# Reviewing a minibinder against an Activator of Hsp90 ATPase-like protein

This site mixes acidic side chains with aromatic and aliphatic ones, many of them on loops. A binder has to cover the nonpolar surfaces while offering partners to the polar groups it shields from water. The target is an Activator of Hsp90 ATPase-like protein from the Bacteroidota/Chlorobiota group, possibly a single domain of it.

Target sequence: MEECFELSESGDIVRIEPLEYLRYDSNLDWDKNWIKTKVFIKGGAFSGEYIADFMSVDFLRFRNEFNALYDNLSGSAYFYDLEGYLEMKIKGDGFGHFNVDVKACDAPGVNASYLTFWMTFDQTYIKQMVRGLDAIIKEFPVVGNLK

Starting binder, 77 residues: KIVTESEEGFTVEVEEEDDKVYRTIYDEDGNELERLVLSERAKERFRNNRLMVLVEFDGKLYRLAVQDGEARVERIR

Structure prediction before any mutation:
């Protein structure tokens, strides 16, 4: 629960729940950071739950951009992953309102099918979302020397 | 083994060896920047000529697509 990011608005949902490191014992430092993650998406009448292979760096990058978005109320934050399971583009209007473009894919690849939709939220929800991201990063920190 | 070079000069290599598919990024000078093993599901996409993955280089985001034995790299952010 605490290691979960959730955006919920008007019945639409994006939930990201990291479960475990997949290859913590790998010889390659990048590969130590793969995280089995459950994704739940609901956009209108369409919903799905699927397992994605995310990386700890994806969460850290997003958290830093998301936190800066809160500080400025403008700009953008972008969640994405290497294999293409989820994209979220968040843009602030400078007045405390935020738009989110979501693109979800349970089986990425050439000619894959996508669920796309948009959501909104206001600044009153940011703190709890940042707490969720902070909890994810605490449980699943970036490991090894990524250089 | 599939190798492609971006217009920005970096190189992406995707190679199957010993039942694993590696993705490696090299800079303009040929130095290895990043090497990892793709997931089992991505390996199947590579074997079926349907691999699509993202690559970050110098603060920019690109999509690598491998289809019909050919690779393309397209900047998307």
């Amino acid at each position: 629960m605490e290691e979960c990011f959730e955006l919920s608005e008007s019945g639409d949902i994006v939930r990201i729940e990291p479960l475990e490191y997949l290859r913590y014992d790998s010889n390659l430092d990048w590969d130590k950071n793969w995280i089995k993650t459950k994704v739940f998406i609901k956009g209108g009448a369409f919903s799905g739950e699927y397992i994605a292979d995310f990386m700890s760096v994806d969460f850290l990058r997003f958290r830093n951009e998301f936190n800066a978005l809160y500080d400025n109320l403008s700009g953008s934050a972008y969640f994405y992953d290497l294999e293409g399971y989820l994209e979220m583009k968040i843009k602030g209007d400078g007045f405390g309102h935020f738009n989110v473009d979501v693109k979800a894919c349970d089986a990425p690849g050439v000619n894959a099918s996508y669920l796309t939709f948009w959501m909104t939220f206001d600044q009153t929800y940011i703190k709890q979302m940042v707490r969720g991201l902070d909890a994810i990063i605490k449980e699943f920190p970036v490991v090894g020397n990524l250089k | 083994k599939i190798v492609t070079e971006s217009e920005e000069g970096f190189t992406v290599e995707v190679e199957e060896e010993d039942d694993k598919v590696y993705r490696t990024i090299y800079d303009e000078d040929g130095n290895e920047l990043e090497r990892l093993v793709l997931s089992e599901r991505a390996k199947e996409r590579f074997r079926n000529n349907r691999l699509m993955v993202l690559v970050e280089f110098d603060g920019k985001l690109y999509r690598l697509a491998v289809q019909d034995g050919e690779a393309r790299v397209e900047r998307i952010r």

Every structure and effect on binding described here comes from computation, not experiment.

In the starting design, binder L36, V53 and L54 gather around target L82, while binder V37 lies against target D31. Binder S39, R41 and R45 form a polar network with target D53, E83 and Y85.

## R45H, L61I and R77D

Under these substitutions, the interface is predicted to weaken. Binder R45 loses the long, charged side chain that pairs with target E83, while binder L61 and R77, both resting on target Y78, change shape and charge respectively. The mutant cannot be placed reliably, so no single cause emerges. The starting design remains the running best.

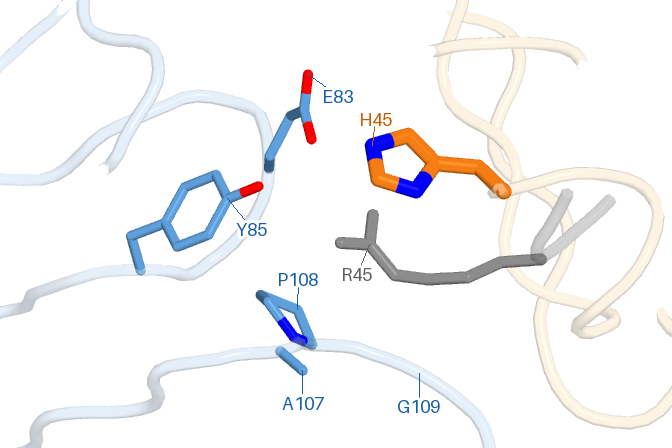
R45H near target E83, Y85 and P108, with the old side chain in gray, the new one in orange and target residues in blue. Throughout, dashed lines are the polar contacts of just the one model drawn; the description keeps to bonds found in a majority of the models.

## R45L, L54S and R63L

The computed outcome is a greatly destabilized complex, and the mutant is dropped. Its pose is uncertain, but serine probably covers target Y80 and L82 less well than binder L54 does, and leucine at binder position 45 cannot form a salt bridge. Removing binder R63 from beside the like-charged target K103 does not rescue the combination.

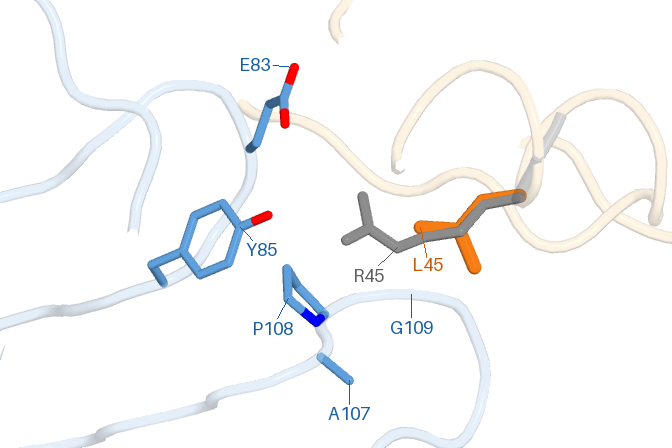
R45L, laid onto the earlier design's pose, near target E83, Y85 and P108.

## V37S

With V37S present, the binder's hold is expected to tighten. On the binder's fourth strand, valine presses against target D31 and makes backbone hydrogen bonds to target R23 and D31. Serine makes backbone bonds to target D31 and W34 and adds a side-chain bond to D31. A small hydroxyl plausibly suits this carboxylate better than methyl groups do. This mutant becomes the running best.

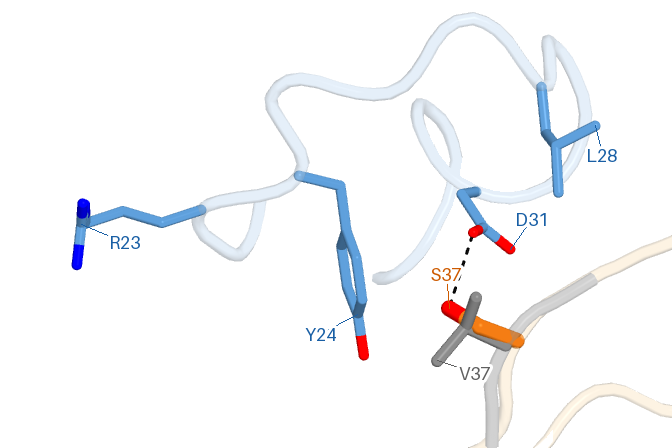
V37S beside target R23, Y24, L28 and D31.

## L36M, S37H and M52K

In the model, this trio appears to compromise binding severely. It replaces the binder's serine hydroxyl at target D31, reshapes the leucine against target W30 and L82, and puts a charge where binder M52 covers target G109 and V110. Any of these could matter, and no dependable pose separates them. The V37S design stays.

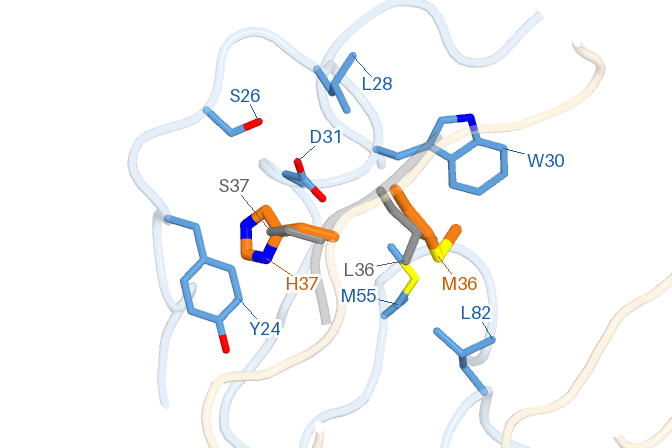
L36M and S37H among target W30, D31, M55 and L82.

## S37L, M52H and V53W

Against this target, the set is predicted to be highly unfavorable, and it is discarded. Leucine cannot reproduce the side-chain bond from binder S37 to target D31, and tryptophan may crowd the space binder V53 fills by target L82 and E83. Histidine also makes binder position 52 more polar. These are inferences, since the mutant's placement is unresolved.

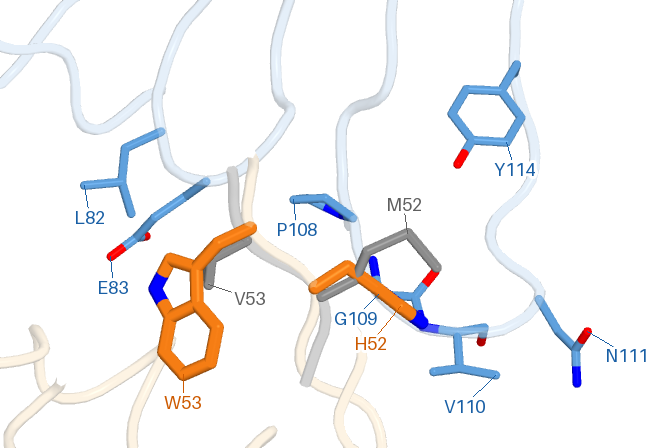
M52H and V53W, overlaid on the earlier pose, near target L82, E83, G109 and V110.

## R41L, R50K and Q67Y

Under these substitutions, the modelled interface becomes much weaker, with no trustworthy pose. Binder R41, on the helix, bonds to target D53, Y85 and the I51 backbone in ways leucine cannot. Binder R50 and Q67 both meet target V110, so the loss cannot be assigned to position 41 alone. None is kept.

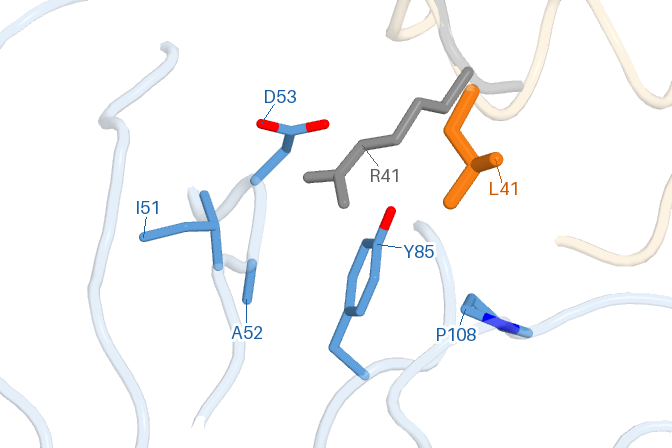
R41L, overlaid on the earlier pose, near target I51, D53 and Y85.

## L33Q

The predicted outcome of L33Q is a sharply destabilized complex. Binder L33, on the fourth strand, has no persistent contact with the target, and the glutamine mutant has no well-defined binding position. The contacts do not explain this result. The running best still carries only V37S.

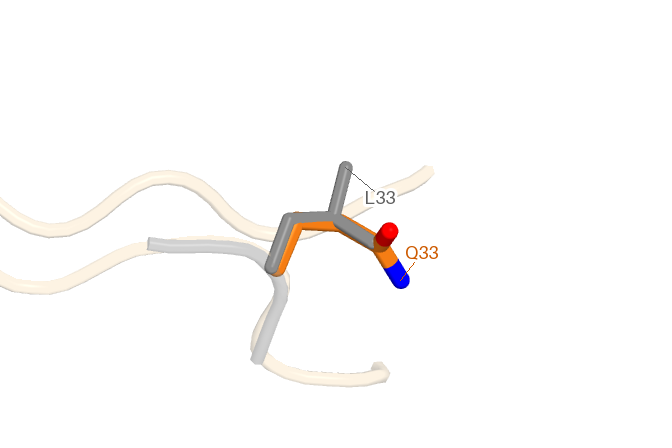
L33Q, overlaid on the earlier pose, with no target residue close enough to draw.

## R35V, S39N and A42L

With these three present, the binder's hold is expected to loosen greatly. Binder S39 sits in a loop and hydrogen bonds to target D53 and E83, while binder R35 and A42 only graze the target. Larger side chains at positions 39 and 42 may not fit beside those acids, though the mutant's geometry is too uncertain to tell. The running best is unchanged.

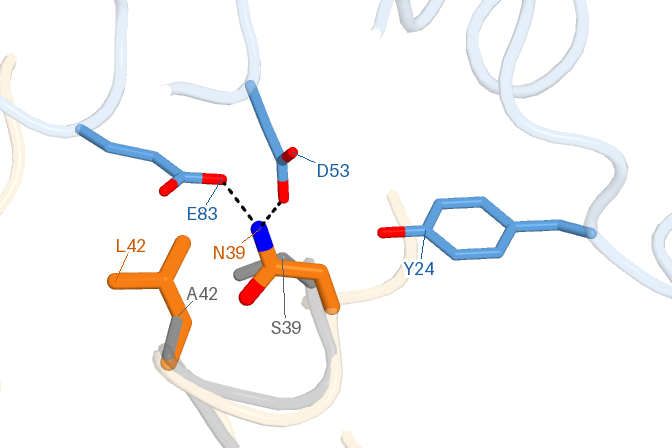
S39N and A42L near target Y24, D53 and E83.

## L36I, R45N and L51I

By computation, this combination appears to damage binding badly, and it is set aside. Isoleucine moves the branch point of binder L36, which lies against target W30 and L82, and asparagine removes the charge of binder R45 at target E83. Binder L51 only brushes target V110. No reliable complex shows which change matters.

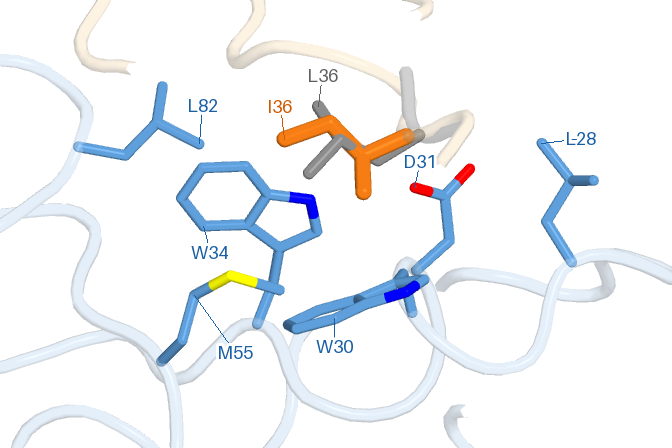
L36I, overlaid on the earlier pose, among target W30, W34, M55 and L82.

## L33Q, E34M and R45L

For binding to the target, this set is predicted to be favorable. Binder M34 keeps the glutamate's contact with target W30, presumably offering the indole a more compatible nonpolar surface. Binder L45 gives up the salt bridge to target E83 and rests on target G109, while binder Q33 just reaches target K147. Binder R41 leaves target D53 and I51 for the backbone of target A107 and P108, and binder S39 also loses its bond to D53.

All three substitutions join the running best, with none individually credited. L33Q fares very poorly alone, so its effect evidently depends on context, and the salt bridge from position 45 is dispensable in this combination.

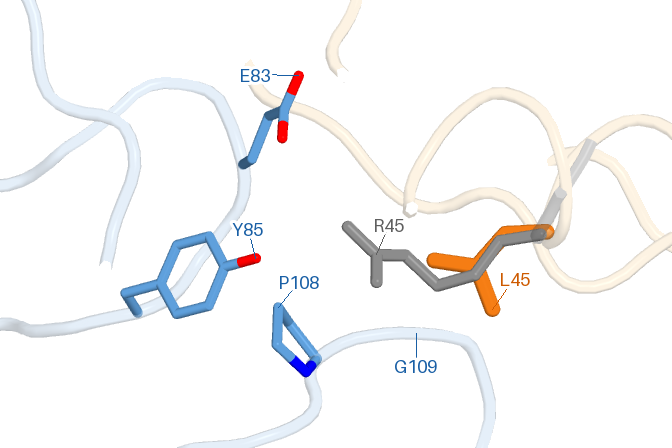
R45L beside target E83, Y85, P108 and G109.

## R35E, S37E and L54I

Under these substitutions, the interface is predicted to become far weaker. Binder E37 keeps its backbone bonds and gains a salt bridge with target R23, but sets a negative charge beside target D31, where serine donates a hydrogen bond. Repulsion is a plausible cause, although it is not isolated. Binder E35 and I54 retain their predecessors' contacts, while binder L36 shifts from target L82 to W34. The mutant is not retained.

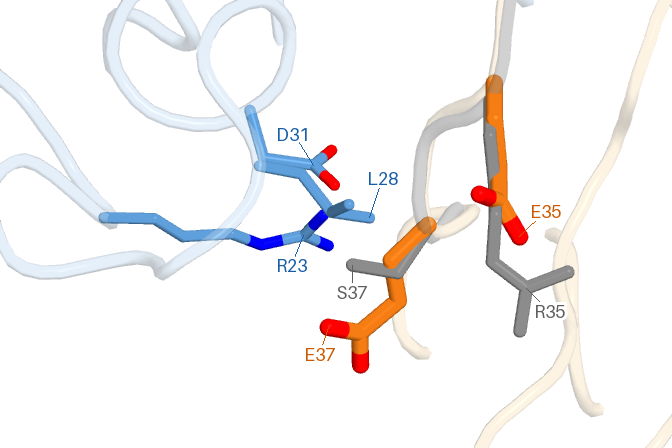
S37E and R35E near target R23, L28 and D31.

## L36H, R41I and L61I

The modelled outcome is a much less stable complex with no clear pose, so the running best stands. Histidine brings polarity to where binder L36 nestles among target W30, M55 and L82. Isoleucine cannot replace the bonds from binder R41 to the target's A107 and P108 backbone. Either may be costly, as may reshaping binder L61 against target Y80.

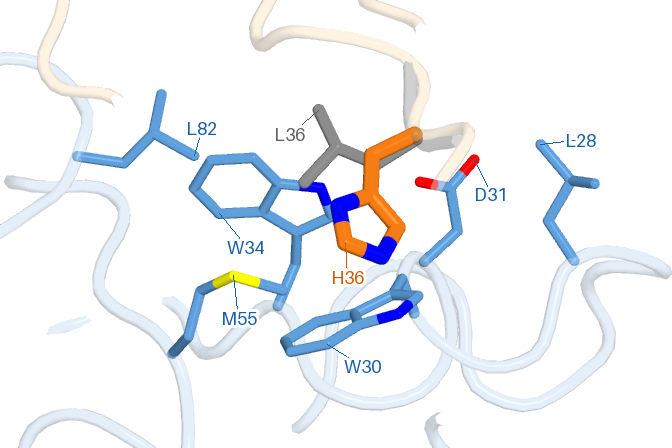
L36H, overlaid on the earlier pose, among target W30, M55 and L82.

## S39A

With S39A present, the binder's hold is predicted to loosen drastically. Alanine touches target D53 and E83 but loses the serine's side-chain and backbone hydrogen bonds to E83. Nearby, binder S37 loses backbone bonds to target R23 and W34, and binder L36 moves off target L82. A new salt bridge from binder R23 to target E83 does not compensate. The hydroxyl probably helps position the neighboring strand, and serine stays.

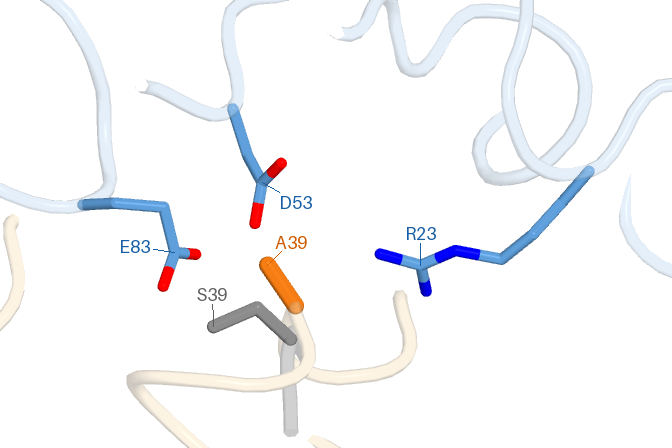
S39A beside target R23, D53 and E83.

## R23L, V53L and A65S

In the model, this trio appears to boost binding. Binder R23 only skims target L82, whereas L23 sits against it, and binder L53 keeps the valine's contacts with target L82 and E83 using a larger side chain. Binder S65, like the alanine, has no lasting target contact. Binder L54 trades its packing on target L82 for E87, and binder R35 settles on target L28. Better nonpolar coverage of target L82 may explain the gain, but the contributions are not separated. All three enter the running best.

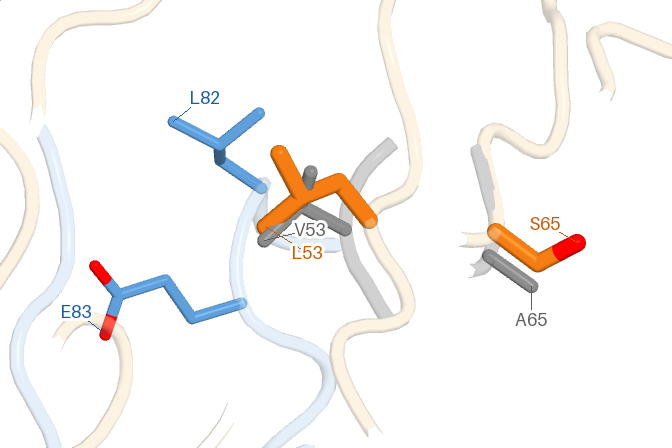
V53L and A65S with target L82 and E83.

## M34V, L53F and R77K

Against the target, these substitutions are computed to be unfavorable, and they are not adopted. Binder V34 still meets target W30, and binder K77 preserves the salt bridge to target E65 and the contact with Y78. Binder F53 keeps target L82 but loses E83, while binder L54 loses target E87. The ring may fit less well than leucine, though the other two changes could contribute.

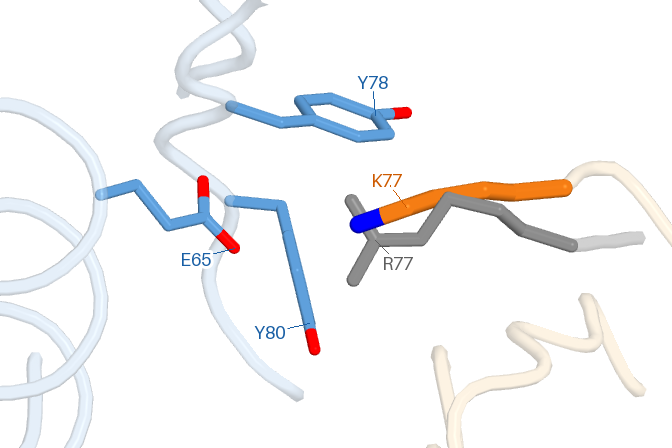
R77K near target E65, Y78 and Y80.

## S39I, L53W and L61D

Under this set, the predicted interface weakens greatly. Binder I39 replaces the hydrogen bonds to target E83 with packing against target R23, W34 and D53, a loss that echoes S39A. Binder W53 reaches target W34, while binder L23 and L36 lose target L82 and binder L54 regains it. Binder D61 hydrogen bonds to target Y80 but leaves Y78. The added contacts apparently do not repay the lost ones, and the mutant is dropped.

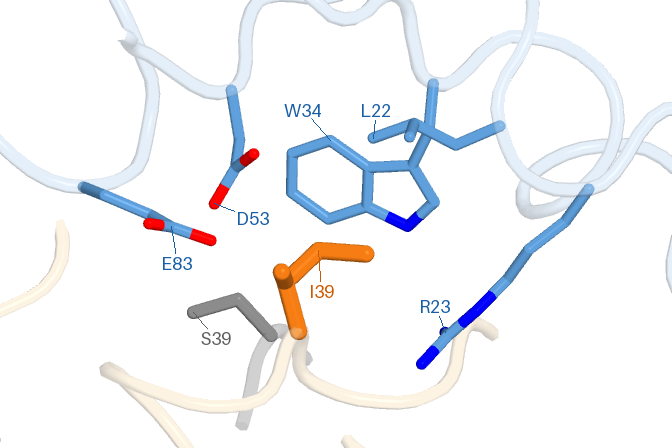
S39I among target R23, W34, D53 and E83.

## The design with R23L, L33Q, E34M, V37S, R45L, V53L and A65S

The best design overall carries these seven substitutions. It is predicted to bind far better than the start, and its interface is modelled with confidence.

Final sequence: KIVTESEEGFTVEVEEEDDKVYLTIYDEDGNEQMRLSLSERAKELFRNNRLMLLVEFDGKLYRLSVQDGEARVERIR

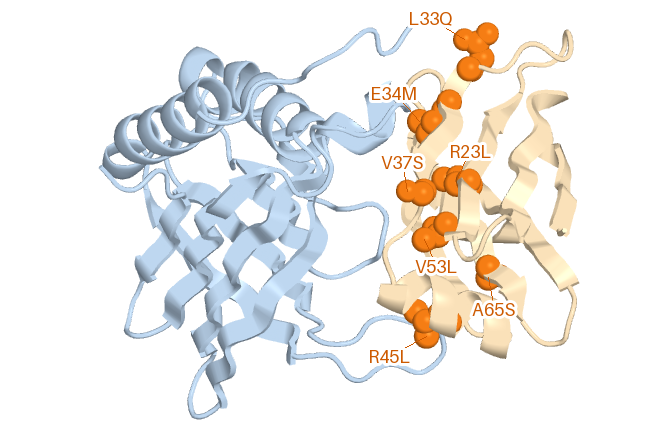
The whole final complex, with the target in pale blue, the binder in pale orange and side chains that differ from the start as orange spheres.

## What the predictions favor

The clearest preference, supported by single substitutions, is for serine at binder positions 37 and 39. S37 bonds to target R23 and D31, and S39 to target E83. Around these, the predictions favor medium-sized nonpolar side chains: binder L23, L36 and L53 around target L82, binder M34 on target W30, and binder L54 and L61 on target Y80. Binder L54 also pairs its backbone with that of target L82.

Along the target loop from A107 to V110, binder R41 and R50 supply hydrogen bonds to the backbone, while binder L45 and M52 supply packing. Binder E56 and R77 complement the charges of target R61 and E65. Beyond the serines, these preferences rest on modelled contacts and grouped substitutions, so they are less certain.

The predictions argue against removing either serine hydroxyl and against L33Q on its own. More tentatively, they disfavor an acid beside target D31, aromatic bulk at binder position 53, and polar replacements at binder positions 36, 52, 54 and 61.